Mutating a nanobody against an Enterococcus heme-binding protein

The target is a heme-binding protein from Enterococcus casseliflavus, or possibly one domain of it. The site combines strands, nearby loops and helical stretches from both ends of the chain. The binder is a 122-residue nanobody, numbered sequentially rather than by an antibody scheme. All structures and outcomes here are model predictions, not experimental results.

Target sequence: MRLVIAIDQYVKRNYPKPVGIKVVHQGLPIIRFLMAGRKESPWLERKERTVLESGHSSLYVYAQKDRDIQFAKWAQDERYAICGGGFPIIEDRKVTGAICVSGLAHLEDHKVITEVLKQMI

Starting nanobody: QVQLVESGGGVVQAGGSLRLSCAASGSISNIFLMAWYRQAPGNVRRLVAAIGARTGDTNYEDSVRGRFTISRDNAENTVSLQMNSLKPEDTAIYYCNVFRPNLRREEIRASWGQGTQVTVSS

In the starting model, the binder's CDR3 runs along the target strand from Phe87 to Glu91. CDR1 lies near the target's C-terminal helix, and CDR2 reaches target Arg2. Every mutation is in the binder, and each variant is made from, and compared with, the best design so far.

Problem: Is predicted binding enhanced by the Glu106Ile and Ile108Leu variant?

Solution: No, it is greatly diminished. In the starting CDR3, Glu106 hydrogen-bonds to target Ser57, while Ile108 pairs its backbone with target Pro88 and Ile90. The variant cannot be placed reliably on the target, so there are no new contacts to interpret. We keep the starting design.

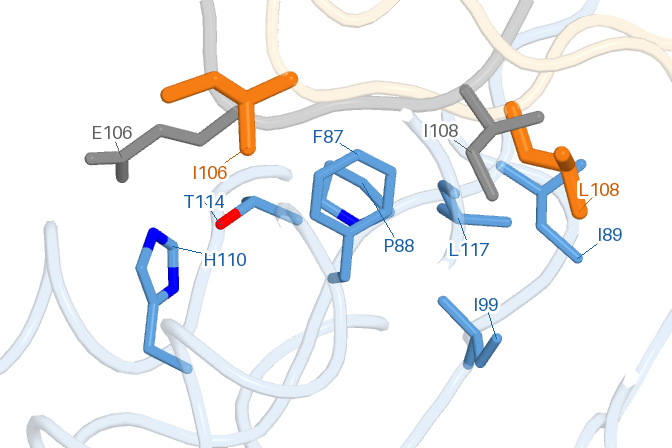
Glu106Ile and Ile108Leu near target Phe87, Ile89 and His110, with old side chains gray, new ones orange and target residues blue. Dashes in these pictures mark polar contacts in a single prediction; the text goes by what most predictions agree on, which may be fewer bonds.

Problem: Is Pro101Val, in CDR3, tolerated without loss of predicted affinity?

Solution: Yes, and predicted affinity even improves greatly. Valine rests against target Leu117 and Ile121, just as proline did, while binder Glu106 gains a hydrogen bond to target His110. Removing proline's backbone constraint may let the loop settle better. This becomes the best design so far.

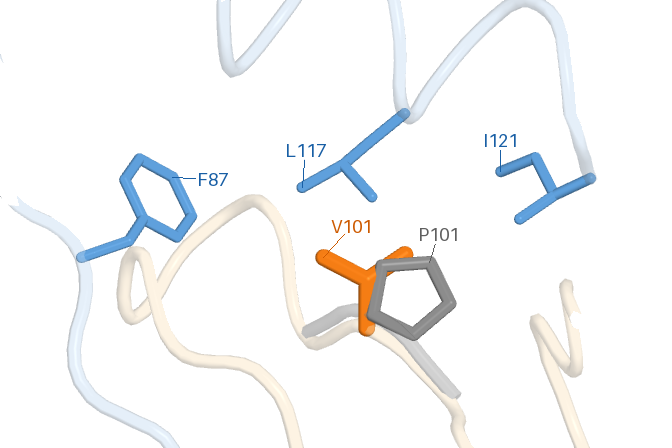
Pro101Val beside target Phe87, Leu117 and Ile121.

Problem: Is modelled binding preserved in the Leu33Gln and Glu106Asp variant?

Solution: It is preserved and improved. In CDR1, Leu33 only grazed target Arg2, whereas glutamine's polar amide hydrogen-bonds to it. The shorter Asp106 loses target Ser57 but keeps the contact with Phe87 and the hydrogen bond to His110. Either mutation could supply the gain, and both are carried forward.

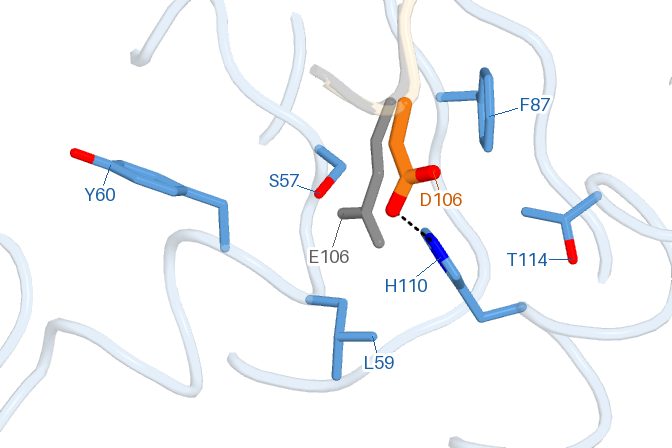
Glu106Asp near target Ser57, Phe87 and His110.

Problem: True or false: Asp57Tyr with Asp106Lys weakens predicted binding.

Solution: True, it is predicted to be weaker. Tyr57, in CDR2, still touches target Arg2 but cannot form aspartate's salt bridge. Lys106 keeps target Phe87 and loses the hydrogen bond to His110. Either lost polar interaction could matter, and both aspartates stay.

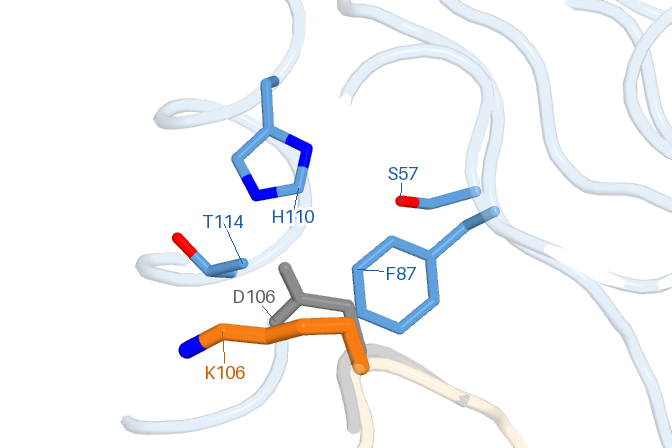
Asp106Lys near target Phe87, His110 and Thr114.

Problem: Could Ile51Lys with Ala110Ser cost the binder some of its modelled grip?

Solution: No, the modelled grip stays about as before. Position 51, in CDR2, hardly reaches target Arg2 with either side chain. Ser110, in CDR3, keeps the backbone bond to target Ile90 and adds a hydrogen bond to His25. That brings no clear benefit, so neither mutation is kept.

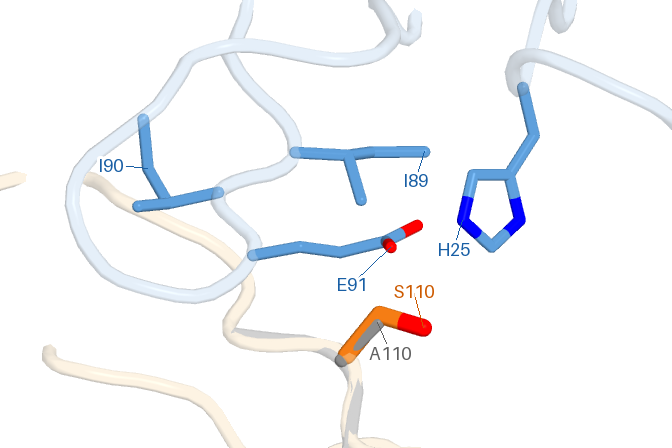
Ala110Ser near target His25, Ile90 and Glu91.

Problem: Does Gly52Ala with Phe99Leu cost us anything in predicted binding?

Solution: There is no clear cost; predicted binding holds. Ala52, like glycine, only brushes target Arg2. In CDR3, Leu99 gives up phenylalanine's contact with target His25, and binder Gln33 loses its hydrogen bond to Arg2. Neither interaction seems essential here, but we keep the best design so far.

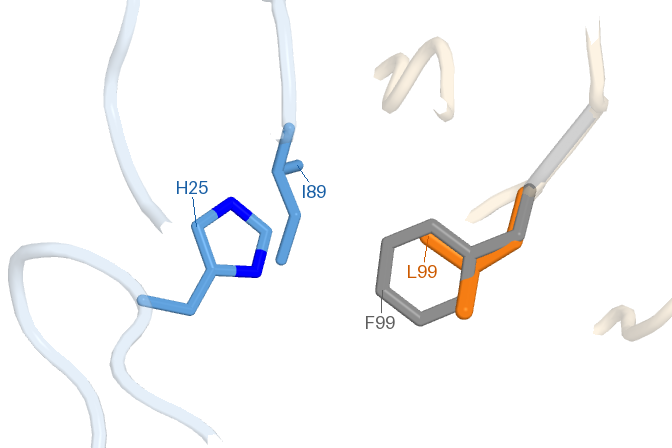
Phe99Leu near target His25 and Ile89.

Problem: Is computed binding enhanced by the Phe32Leu and Val101Ile variant?

Solution: No, it is sharply diminished. Leu32, in CDR1, keeps target Leu117 and Met120 and adds Ile121, while Ile101 keeps valine's partners. These contacts do not explain the drop. Binder Val44, Asn59 and Glu107 lose contacts elsewhere, so the new shapes may shift how the nanobody sits. Both mutations are dropped.

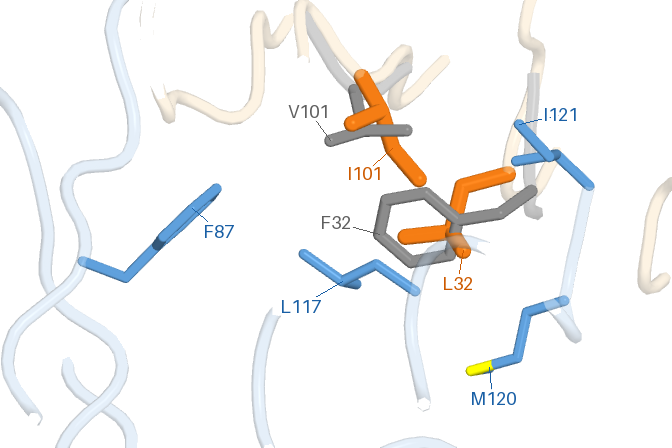
Phe32Leu and Val101Ile near target Leu117, Met120 and Ile121.

Problem: Is Asp106Gly tolerated without loss of predicted affinity?

Solution: No, predicted affinity falls. Without a side chain, position 106 only skims target Phe87 and loses its hydrogen bond to His110. Binder Val101 also slips off target Ile121. This lone mutation suggests that the side chain helps anchor CDR3, though glycine's flexibility may also hurt. Asp106 stays.

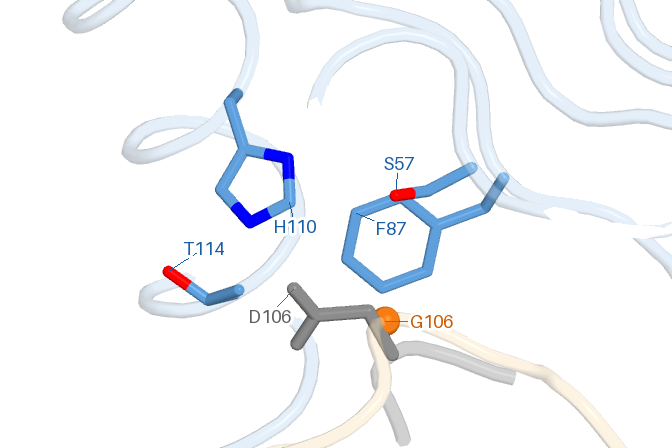
Asp106Gly near target Ser57, Phe87 and His110.

Problem: Is modelled binding preserved in the Gly52Phe and Asn59Pro variant?

Solution: No, it is reduced. In CDR2, Phe52 makes new contacts with target Arg2 and Met120, and Pro59 touches Arg2 as asparagine did. Binder Gln33 loses its hydrogen bond, but that happened earlier without cost. Crowding from the ring or strain from proline may be responsible, and neither is kept.

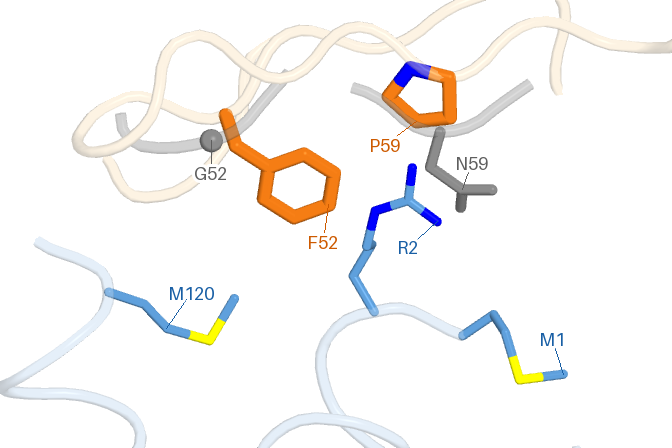
Gly52Phe and Asn59Pro near target Met1, Arg2 and Met120.

Problem: True or false: Asp106His makes the nanobody a weaker binder in the model.

Solution: False; its predicted binding barely shifts. Histidine keeps the contact with target Phe87 and the hydrogen bond to His110, and also reaches Thr114. This suggests that the position needs a suitable hydrogen-bonding group more than a negative charge. With no clear gain, Asp106 remains.

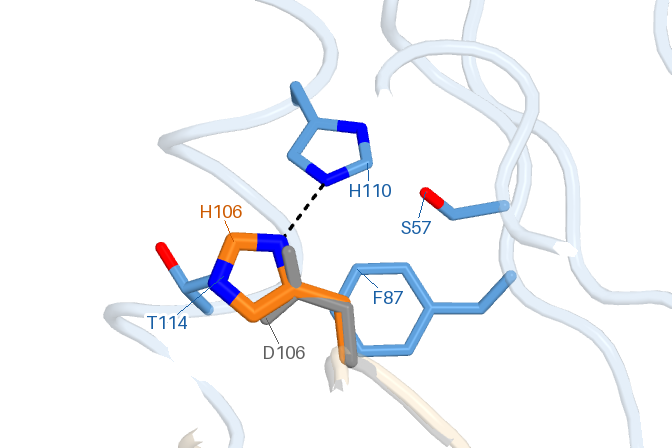
Asp106His near target Phe87, His110 and Thr114.

Problem: Could Gln33Leu with Phe99Leu cost the binder some of its predicted grip?

Solution: Yes, the predicted grip loosens greatly. Leu33 cannot hydrogen-bond to target Arg2, and Leu99 scarcely reaches His25. The binder's framework residues Val44 and Arg45 also lose target Pro29 and Leu28. Phe99Leu was tolerated alongside Gly52Ala, so suspicion falls on Leu33 or the combination. We discard the variant.

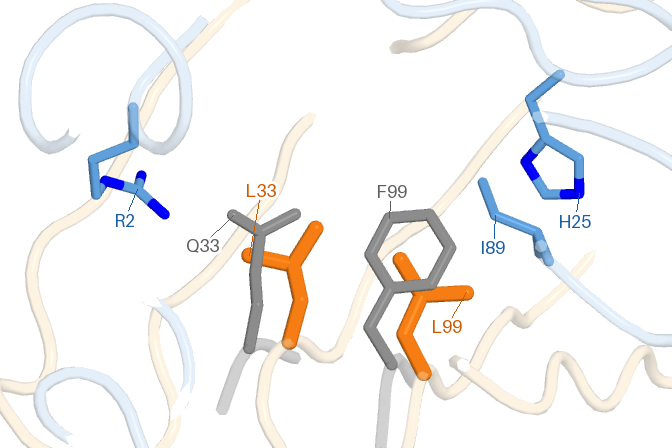
Gln33Leu and Phe99Leu near target Arg2, His25 and Ile89.

Problem: Does Gln33Asp with Ala110Met cost us anything in computed binding?

Solution: Yes, computed binding declines. Asp33 turns the hydrogen bond with target Arg2 into a salt bridge, and Met110 adds contacts with target His25 and Ile89. However, binder Phe99 loses His25, perhaps displaced by methionine. The new contacts look favorable and do not explain the loss. Neither mutation is kept.

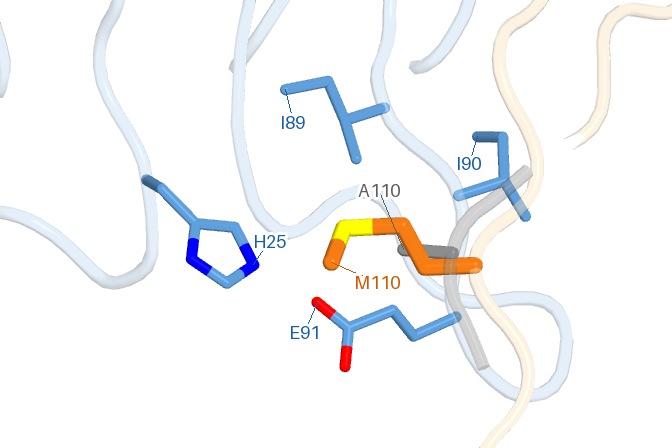
Ala110Met near target His25, Ile89 and Glu91.

Problem: Is predicted binding enhanced by the Asn30Trp and Asp106Gly variant?

Solution: No, it is diminished. Trp30, in CDR1, touches target Ile121 as asparagine did, finding no new partner for its large ring. Gly106 again loses the hydrogen bond to target His110. That mutation was unfavorable alone, and tryptophan does not rescue it, so we drop both.

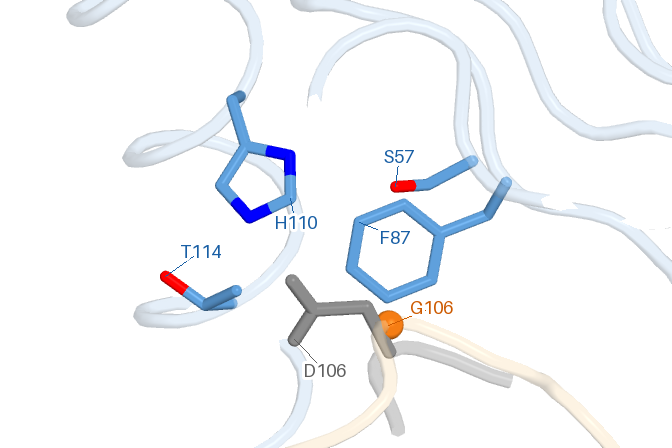
Asp106Gly near target Phe87, His110 and Thr114.

Problem: Is Gln33Tyr with Ala110Lys tolerated without loss of modelled affinity?

Solution: No, modelled affinity drops steeply. Lys110 gains a salt bridge with target Glu91 and a hydrogen bond to His25. But Tyr33 makes only glancing contact with target Arg2, and the binder's framework loses target Leu28 and Pro29. Extra bulk at either position may tilt the nanobody. Both mutations are discarded.

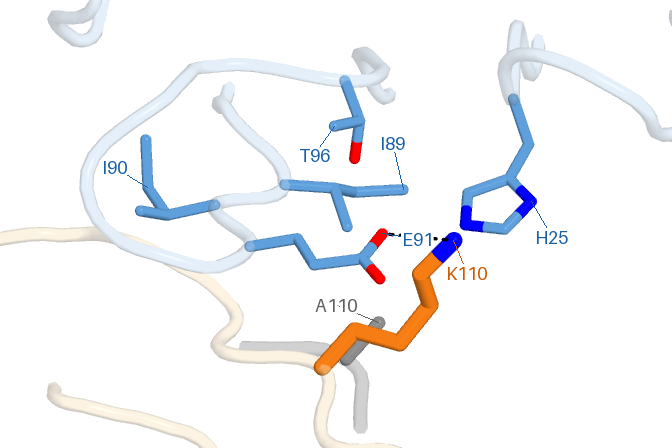
Ala110Lys near target His25, Ile90 and Glu91.

Problem: Is predicted binding preserved in the Ala53Pro and Phe99Tyr variant?

Solution: It is preserved and improved. Tyr99 keeps an aromatic ring against target His25, adds a hydrogen bond to it and reaches Met1. In CDR2, Ala53 only brushed target Met120, and proline has no stable partner. Binder Gln33 loses its hydrogen bond to Arg2. Tyrosine's hydroxyl is a plausible source of the gain, though proline could help by stiffening CDR2. Both join the best design so far.

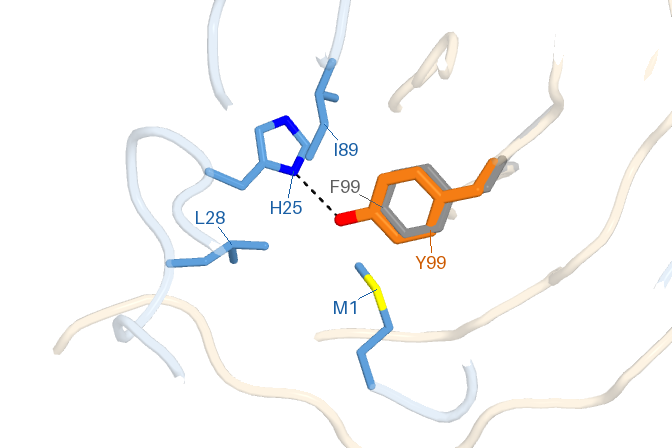
Phe99Tyr near target Met1, His25 and Leu28.

Problem: True or false: Ile108Thr weakens predicted binding.

Solution: False; predicted binding hardly moves. Threonine gives up hydrophobic contacts with target Ile89 and Leu117, but touches Phe87 and adds a hydrogen bond to the backbone of Pro88. The backbone pairing with Pro88 and Ile90 survives, which may explain the tolerance. Ile108 stays.

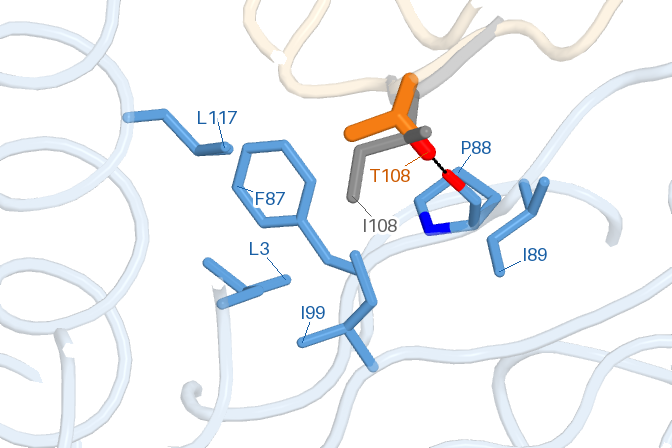
Ile108Thr near target Phe87, Pro88, Ile89 and Leu117.

The best design overall carries Leu33Gln, Ala53Pro, Phe99Tyr, Pro101Val and Glu106Asp. It is predicted to bind far better than the starting nanobody, and its interface is modelled with confidence.

Final nanobody: QVQLVESGGGVVQAGGSLRLSCAASGSISNIFQMAWYRQAPGNVRRLVAAIGPRTGDTNYEDSVRGRFTISRDNAENTVSLQMNSLKPEDTAIYYCNVYRVNLRRDEIRASWGQGTQVTVSS

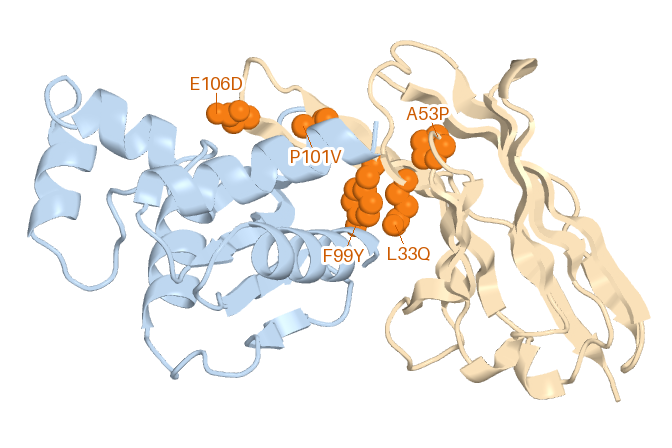
The final complex, with the target pale blue, the binder pale orange and side chains that differ from the start as orange spheres.

So what does this target want? The predictions favor a CDR3 whose backbone pairs with target Pro88 and Ile90 through binder positions 108 and 110. Isoleucine or threonine serves at 108. Small alanine or serine suits 110, while methionine and lysine appear only in weaker-ranked pairs.

Against the hydrophobic patch of target Leu117, Met120 and Ile121, the predictions favor binder Phe32 and Val101, with valine in place of proline the clearest single gain. Position 106 does best with a side chain that hydrogen-bonds to target His110, such as aspartate or histidine. Around target Arg2 and His25, the favored set is binder Gln33, Asp57 and Tyr99, though each was tested only alongside another mutation.

The predictions argue against glycine at 106, against changing Phe32 and Val101 together to leucine and isoleucine, and against pairing Ile106 with Leu108. Losing the framework's contact with the target loop at Leu28 and Pro29 is another warning sign. A new salt bridge or a bulkier side chain does not, by itself, promise better predicted binding.